Biochemist: The target is a YdeI/OmpD-associated family protein from Pedobacter: MPEYFLDALKQDPEAMATFQNFSVSNKKEYVFWLEEAKTEATKLKRLETSIDWLAEGKTRMWKYKK

The starting antibody Fv, numbered sequentially along each chain, is: VH: QVHLVQSGAEVKKPGASVKVSCKASGYTSTSYYIHWVRQAPGQRLEWMGWIRPGTGGTRYSQKFQDRVTITRDTSASTAYMELSSLRSEDTAVYYCALYYQLALAGRFGIWGQGTMVTVSS VL: DIVMTQSPDSLAVSLGERATINCKSSQNLLYSTFNKNLLAWYQQKPGQPPKLLFYWASTRASGVPDRFSGSGSGTDFTLTISSLQAEDVAVYYCHQTRYFPSTFGGGTKVEIK

Structure prediction before any mutation:
């Protein structure tokens, strides 16, 4: 669990609650997506997106269902 | 070209409540936070809390959590801040401001015009 | 809570001269993974809302004149006006958003000497 992600989750209780209630698989999908970013700018954008989606109760792949 | 427009000035007595509105117009994303910040005369700016209008989720400053309630009306693109049990030290200008969370949080680039709330006996 | 300390409280500067405003944070504001200091500068004139000048300590907001510059890292930050103009008379605030809750400095009033 990257510290920068934990720090961001602490800022938004809805996002934190969603993440804490996810399966290990769903948690790892977010962490892997963040960690695979090749630039700081991309990683920052993915972090913001992750917090937004988590606050809305969404898995990393919610957009690609069907 | 986003604008935040707040409701007008209010005069209140100690013990009353005040509800200030903040309407976002021009453009709004569901991925933003509306923050409430106040400034007493001659004092620094003081953060009170935020709402995520897309979900209605809120977070409050520990100082205000017992007296502040932030809500929204999604159909009107409007956030509200209600402060109860008013005291004379609550006399201040109350601002709403738009910014994205943590990684973009230093970008309070869009502010409402401010709402003066005067609490006097 | 993170304490933000500005100095001086007020500053009188002749037109065309340099004004220097300091901001000190009780905690390191560097979000190290991203190499960003989560520190902003605002200008506030009487009867107006704050206007953003800089974010990430040194990144200029749109429409901010070149005479303004933001610098510093970690705990120590500086806003500089290289050649003070009459329209620069205002109170200036620093603002940290690295840690909850976000907190503002006490302000520095800049006046014409």
């Amino acid at each position: 669990m990257p510290e920068y992600f934990l720090d961001a989750l602490k800022q938004d209780p809805e996002a934190m609650a969603t993440f804490q209630n996810f399966s290990v698989s769903n948690k790892k999908e977010y962490v892997f997506w963040l960690e695979e970013a090749k630039t700081e700018a991309t990683k920052l954008k993915r972090l913001e997106t992750s917090i937004d989606w988590l606050a809305e109760g969404k898995t990393r792949m919610w957009k690609y269902k069907k | 070209q986003v604008h935040l427009v707040q409701s007008g000035a209010e005069v209140k007595k100690p013990g009353a409540s005040v509800k200030v509105s903040c309407k976002a117009s021009g453009y709004t994303s569901t991925s933003y936070y509306i923050h409430w910040v106040r400034q007493a005369p001659g004092q620094r700016l003081e953060w009170m809390g935020w709402i995520r209008p897309g979900t209605g989720g809120t977070r409050y400053s520990q100082k205000f959590q017992d007296r502040v309630t932030i809500t929204r009306d999604t159909s009107a693109s409007t956030a509200y801040m209600e402060l109860s049990s008013l005291r004379s030290e609550d006399t201040a200008v109350y601002y709403c401001a738009l910014y994205y969370q943590l990684a973009l949080a230093g970008r309070f680039g869009i502010w409402g015009q401010g709402t003066m709330v005067t609490v006097s006996s | 809570d993170i304490v933000m300390t500005q100095s001086p409280d007020s500053l009188a500067v002749s037109l065309g001269e340099r004004a220097t405003i300091n901001c000190k944070s009780s905690q390191n504001l560097l979000y190290s993974t991203f190499n960003k200091n989560l520190l902003a500068w605002y200008q506030q004139k009487p009867g107006q809302p704050p206007k953003l000048l800089f974010y990430w300590a040194s990144t200029r907001a749109s429409g901010v004149p070149d005479r303004f510059s933001g610098s510093g890292s970690g705990t120590d930050f500086t806003l500089t006006i290289s050649s003070l103009q009459a329209e620069d008379v205002a109170v200036y605030y620093c603002h940290q958003t690295r840690y909850f809750p976000s907190t503002f400095g006490g302000g520095t009033k800049v006046e014409i000497k």

All structures and effects here come from computation rather than experiment.

In the first step, what follows from VH glycine 54 to lysine, VH glutamine 101 to asparagine and VL asparagine 35 to glycine?

Structural biologist: They are predicted to be tolerated, with little change. VH Lys54 pairs with target Glu56 but sits near target Lys58, like against like. VH Asn101 trades packing on target Ile51 for hydrogen bonds to the target's Glu48 backbone and Asp52, and VL Gly35 loses a faint contact. Gains and losses may cancel. The starting design remains the running best.

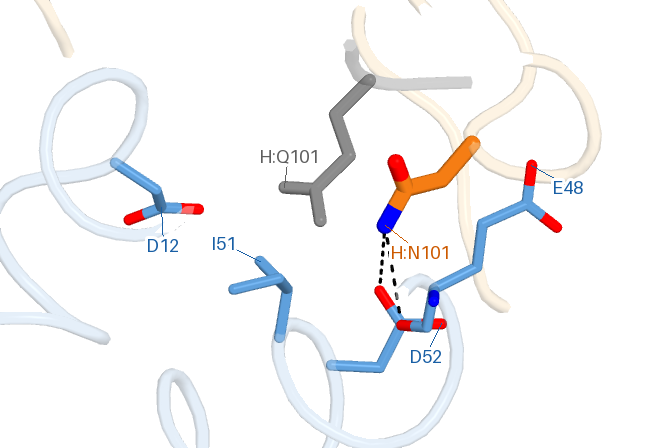
VH glutamine 101 to asparagine near target Glu48, Ile51 and Asp52, with the old side chain gray, the new orange and the target's residues blue. These views use one predicted model apiece and draw its polar contacts as dashes; the text follows the consensus of the predictions, so the two can differ.

Biochemist: What about VH arginine 52 to valine, VL phenylalanine 34 to leucine and VL phenylalanine 100 to tyrosine?

Structural biologist: These are expected to reduce affinity sharply, and no reliable complex emerges. Valine cannot reproduce VH Arg52's salt bridges to target Asp12, Glu14 and Asp52, and leucine removes the VL Phe34 ring from target Tyr4, Lys43, Leu44 and Leu47. Either could matter.

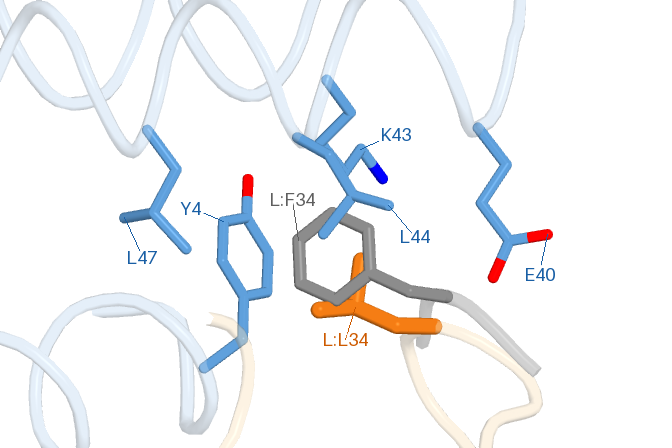
VL phenylalanine 34 to leucine beside target Tyr4, Lys43, Leu44 and Leu47.

Biochemist: And VL phenylalanine 34 to isoleucine alone?

Structural biologist: That is predicted to be severely damaging, again leaving the placement uncertain. Isoleucine is still hydrophobic, so this patch probably needs the reach and flat face of the ring.

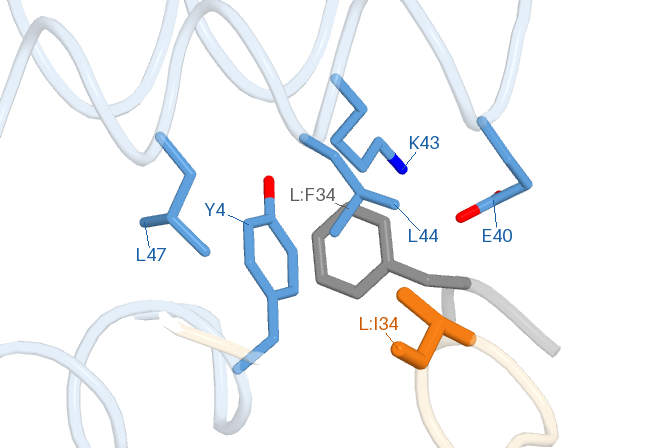
VL phenylalanine 34 to isoleucine beside target Tyr4, Leu44 and Leu47.

Biochemist: Take VH threonine 55 to alanine, VL asparagine 35 to lysine and VL phenylalanine 100 to tyrosine.

Structural biologist: The set is expected to reduce affinity greatly, with no dependable binding arrangement. Both VL positions had only marginal contacts, whereas VH Thr55 hydrogen-bonded to target Glu14 and rested against target Glu56. Its lost hydroxyl is one suspect.

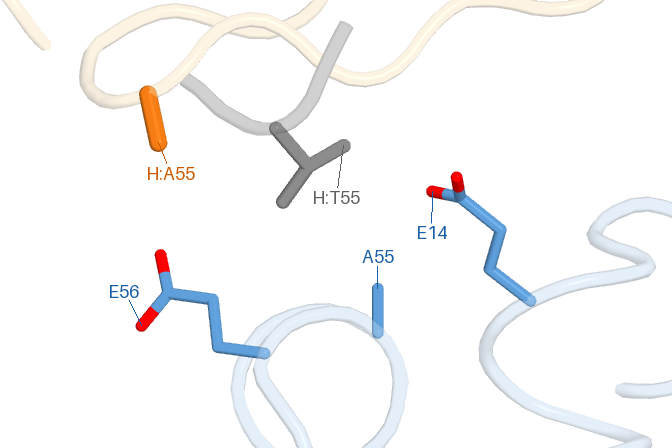
VH threonine 55 to alanine near target Glu14 and Glu56.

Biochemist: How do VH glutamine 101 to leucine, leucine 102 to phenylalanine and alanine 103 to isoleucine fare?

Structural biologist: Together they are expected to enhance affinity, and they form the new running best. VH Leu101 meets target Gln11, where the glutamine met Ile51. Two previously idle positions also engage: VH Phe102 covers target Asp7, Ala8 and Gln11, and VH Ile103 reaches target Leu44. Burying more helical surface with this CDR-H3 loop plausibly outweighs a lost salt bridge between VL Arg98 and target Asp7.

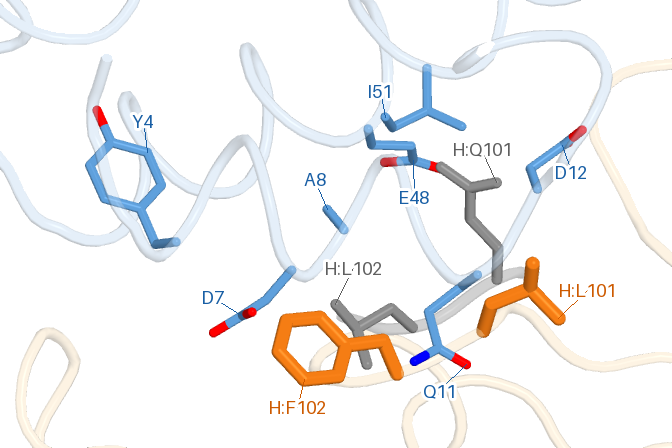
VH leucine 102 to phenylalanine and glutamine 101 to leucine near target Asp7, Ala8, Gln11 and Ile51.

Biochemist: From there, what of VH serine 31 to asparagine, tyrosine 33 to arginine and phenylalanine 102 to alanine?

Structural biologist: The combination is predicted to be highly damaging. VH Asn31 still touches target Asp52, and VH Arg33 turns a hydrogen bond with target Asp12 into a salt bridge. But VH Ala102 only grazes target Gln11, and the new charge pair apparently cannot repay the lost aromatic packing.

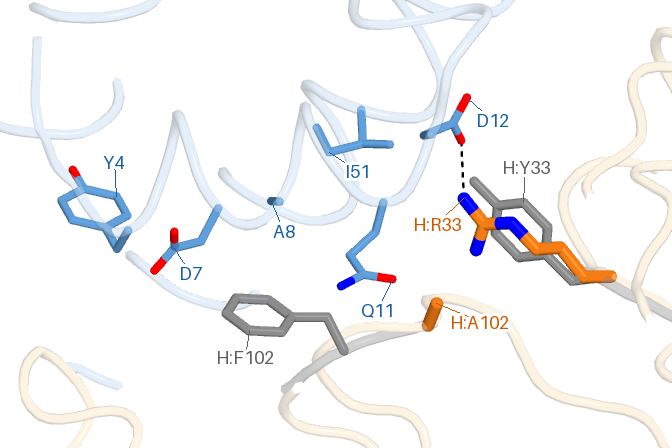
VH phenylalanine 102 to alanine and tyrosine 33 to arginine near target Asp7, Ala8, Gln11 and Asp12.

Biochemist: Next come VH threonine 55 to serine, leucine 101 to tyrosine and leucine 104 to methionine.

Structural biologist: They are expected to reduce affinity substantially. VH Ser55 keeps the bond to target Glu14 but, lacking a methyl group, no longer packs against Glu56. VH Tyr101 shifts from target Gln11 to Glu48, and VH Met104 lets go of target Leu44 and Glu48. Even conservative mutations can cost packing.

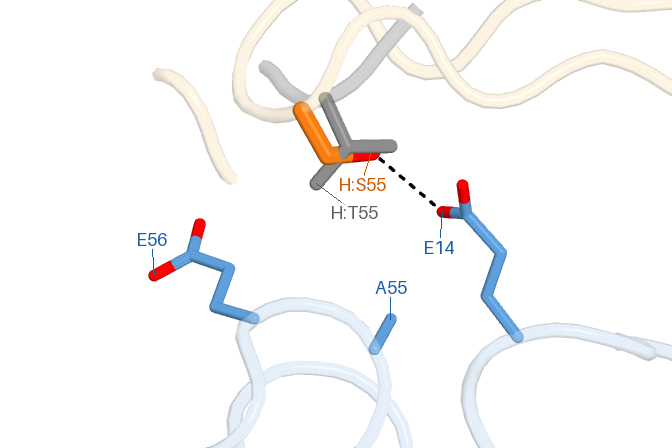
VH threonine 55 to serine near target Glu14 and Glu56.

Biochemist: What happens with VH serine 31 to leucine, VH tyrosine 100 to asparagine and VL tyrosine 31 to asparagine?

Structural biologist: That trio is predicted to be strongly damaging. VH Leu31 still meets target Asp52, while VH Asn100 keeps a hydrogen bond to target Glu48 but loses the packing. VL Asn31 touches only target Tyr4, whereas the tyrosine also bonded to the target's Asp7 and its Glu3 and Tyr4 backbone. The asparagines seem too small.

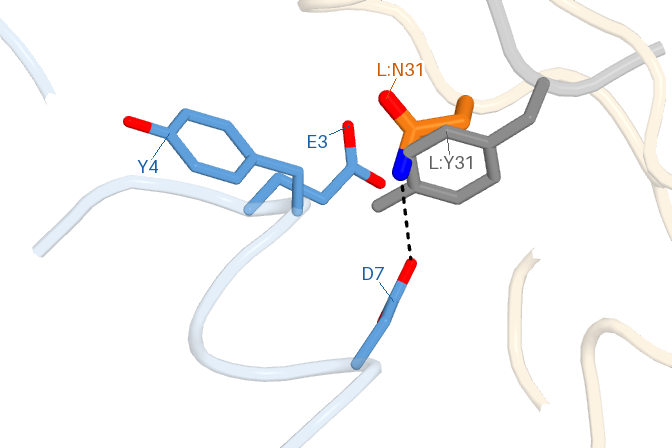
VL tyrosine 31 to asparagine near target Glu3, Tyr4 and Asp7.

Biochemist: And VH leucine 104 to tryptophan?

Structural biologist: This mutation is predicted to be advantageous and joins the running best. Leucine reached target Leu44 and Glu48, while tryptophan adds Leu47 and Ile51. Its broad ring likely suits the hydrophobic face of that helix. VL Arg98 also regains its salt bridge to target Asp7, though two hydrogen bonds elsewhere disappear.

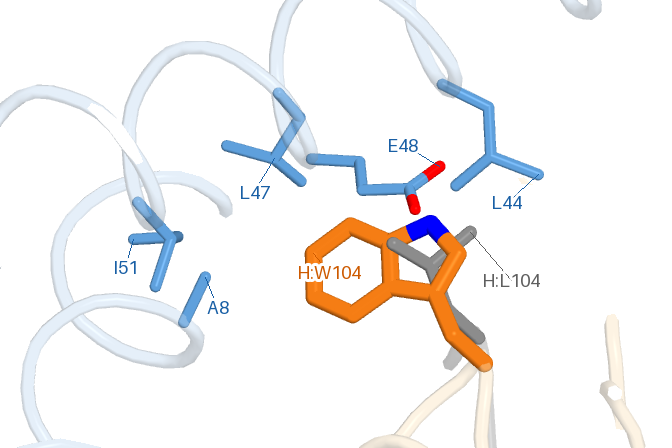
VH leucine 104 to tryptophan against target Leu44, Leu47, Glu48 and Ile51.

Biochemist: Consider VH threonine 28 to isoleucine, VH arginine 107 to lysine and VL phenylalanine 34 to isoleucine.

Structural biologist: They are expected to reduce affinity steeply. VH Ile28 makes no lasting contact, and VH Lys107 loses the arginine's salt bridge to target Glu48. VL Ile34 keeps only target Leu44 from the ring's whole patch. Given its earlier effect alone, it is the likeliest cause.

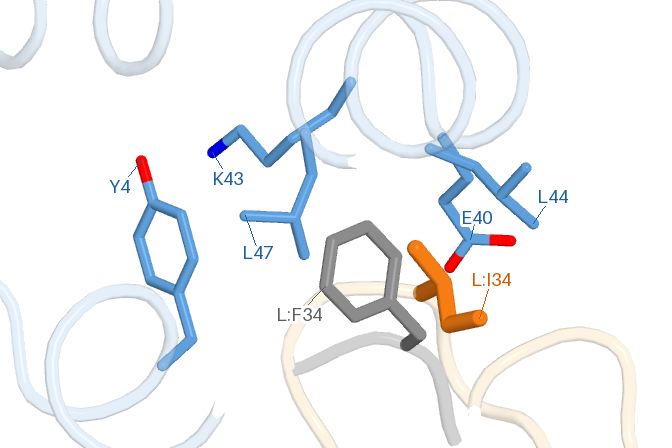
VL phenylalanine 34 to isoleucine among target Tyr4, Glu40, Lys43, Leu44 and Leu47.

Biochemist: What about VH serine 31 to arginine, leucine 101 to glutamine and isoleucine 103 to arginine?

Structural biologist: These are predicted to be very damaging. VH Arg31 gains salt bridges to target Asp52 and Glu56, albeit near target Lys58. However, VH Gln101 and Arg103 leave target Gln11 and Leu44 and merely brush Glu48. Polar side chains seem poor substitutes for that hydrophobic packing.

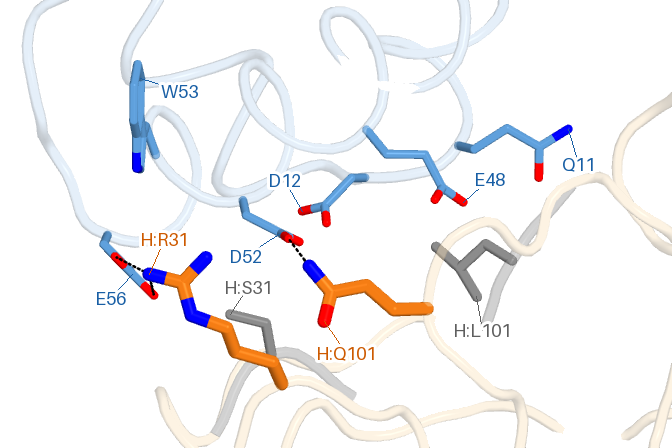
VH serine 31 to arginine and leucine 101 to glutamine near target Gln11, Glu48, Asp52 and Glu56.

Biochemist: How about VH tyrosine 33 to tryptophan, VL tyrosine 31 to threonine and VL phenylalanine 34 to histidine?

Structural biologist: This step is expected to reduce affinity drastically, and no trustworthy complex is found. It removes the VH Tyr33 hydroxyl, which probably supplied the bond to target Asp12, and replaces two VL rings on target Tyr4 with smaller, more polar groups. Their effects cannot be separated.

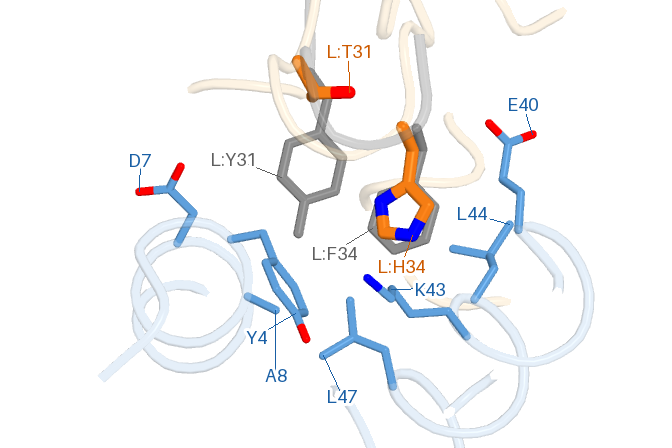
VL phenylalanine 34 to histidine and tyrosine 31 to threonine, overlaid on the earlier design's pose, near target Tyr4, Leu44 and Leu47.

Biochemist: What comes of VH threonine 28 to isoleucine, tyrosine 100 to arginine and arginine 107 to lysine?

Structural biologist: All three together are expected to enhance affinity, and they enter the running best. VH Arg100 keeps the tyrosine's packing on target Glu48 and adds salt bridges to Glu48 and Asp52. VH Lys107 pairs with target Glu48 near Lys45, as the arginine did, and VH Ile28 stays clear of the target. Matching the two acids is the likely benefit, although Arg100 is not examined alone.

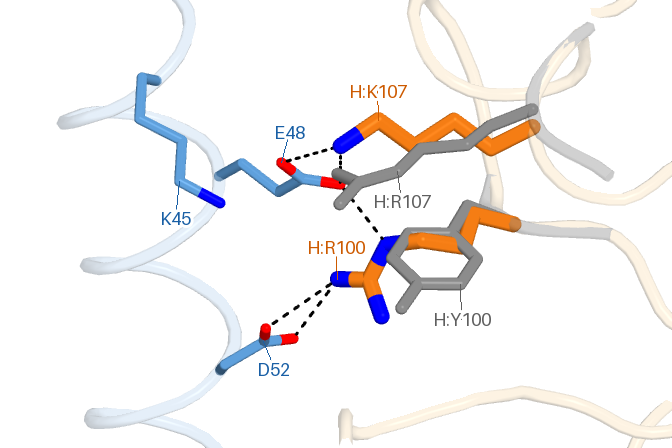
VH tyrosine 100 to arginine and arginine 107 to lysine near target Lys45, Glu48 and Asp52.

Biochemist: Then VH threonine 55 to leucine, VL threonine 33 to glutamine and VL threonine 97 to valine?

Structural biologist: They are predicted to be damaging. VL Gln33 adds a hydrogen bond to target Glu40, and VL Val97 remains peripheral. VH Leu55 retains packing on target Glu56 but cannot bond to Glu14. Alongside alanine and serine, this hints that threonine's hydroxyl and methyl both help.

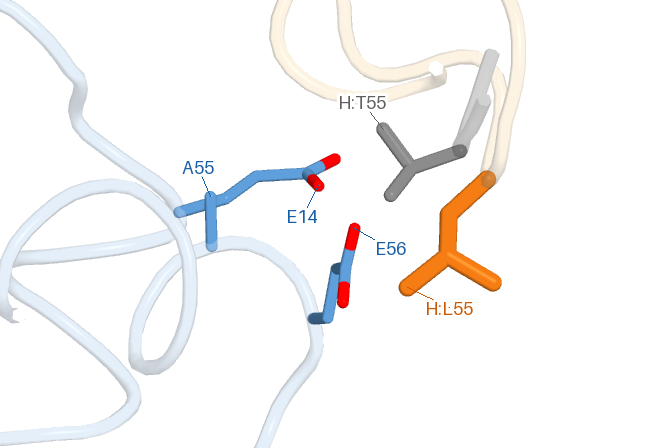
VH threonine 55 to leucine near target Glu14 and Glu56.

Biochemist: Take VH tyrosine 33 to arginine, VH arginine 59 to histidine and VL phenylalanine 34 to tryptophan.

Structural biologist: These are expected to reduce affinity markedly. VH Arg33 pairs with target Asp12, and VL Trp34 covers much of the old patch. VH His59 keeps target Pro13 but loses the arginine's bonds to the target's Lys10 and Gln11 backbone. VH Trp50 and Trp104 also shed contacts, suggesting a wider disturbance.

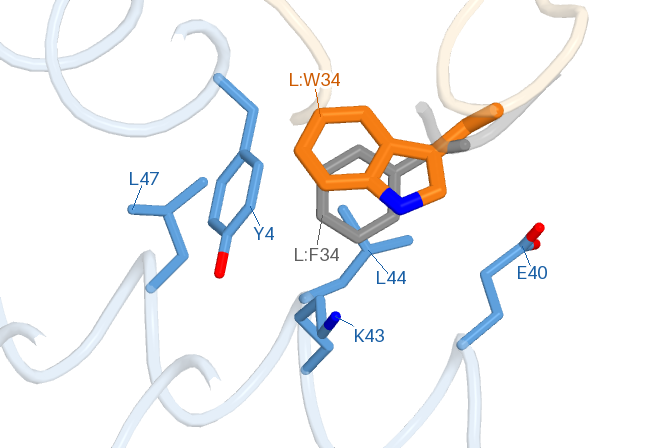
VL phenylalanine 34 to tryptophan beside target Tyr4, Glu40, Leu44 and Leu47.

Biochemist: And VH arginine 100 to tyrosine, leucine 101 to serine and tryptophan 104 to valine?

Structural biologist: The set is predicted to be severely damaging. VH Tyr100 gives up both salt bridges, and VH Val104 loses target Leu44, Leu47 and Ile51. This undoes what earlier steps gained, and a hydrogen bond from VH Ser101 to target Glu48 apparently cannot compensate.

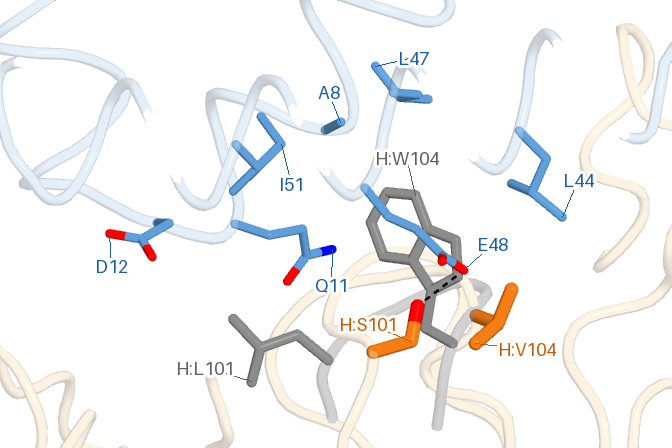
VH tryptophan 104 to valine and leucine 101 to serine near target Leu44, Leu47, Glu48 and Ile51.

Biochemist: What does VH tryptophan 50 to arginine do?

Structural biologist: It is expected to reduce affinity. The ring lay against target Asp12 and Pro13, which arginine scarcely reaches. Despite the nearby acid, this spot appears to prefer a flat surface to another positive charge.

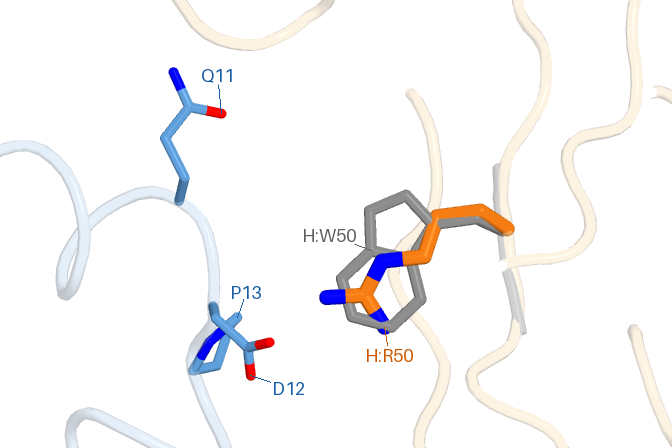
VH tryptophan 50 to arginine near target Gln11, Asp12 and Pro13.

Biochemist: Which design is best overall?

Structural biologist: The one from step thirteen, carrying VH Ile28, Arg100, Leu101, Phe102, Ile103, Trp104 and Lys107. Its modelled interface is confident, and it is expected to bind far better than the start: VH: QVHLVQSGAEVKKPGASVKVSCKASGYISTSYYIHWVRQAPGQRLEWMGWIRPGTGGTRYSQKFQDRVTITRDTSASTAYMELSSLRSEDTAVYYCALYRLFIWAGKFGIWGQGTMVTVSS VL: DIVMTQSPDSLAVSLGERATINCKSSQNLLYSTFNKNLLAWYQQKPGQPPKLLFYWASTRASGVPDRFSGSGSGTDFTLTISSLQAEDVAVYYCHQTRYFPSTFGGGTKVEIK

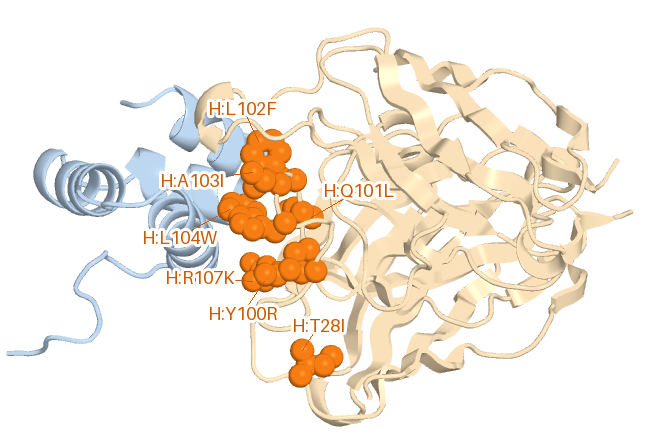
The final complex, with the target pale blue, the binder pale orange and side chains that differ from the start as orange spheres.

Biochemist: So what does this target want from a binder?

Structural biologist: The predictions favor broad hydrophobic coverage of its helices. VL Phe34 and VH Trp104 cover the patch around target Leu44 and Leu47, and VH Trp50 covers target Asp12 and Pro13. These three have support from single mutations. Grouped mutations also favor hydrophobic VH Leu101, Phe102 and Ile103, with VL Tyr31 on target Tyr4.

Around that core, they favor well-placed polar partners: VH Arg100 for target Glu48 and Asp52, VH Tyr33 and Arg52 for target Asp12, VH Thr55 for target Glu14, and VH Arg59 for the target's backbone. They argue against shrinking the key rings, replacing VL Phe34 merely with another hydrophobe, or giving up packing to add a charge.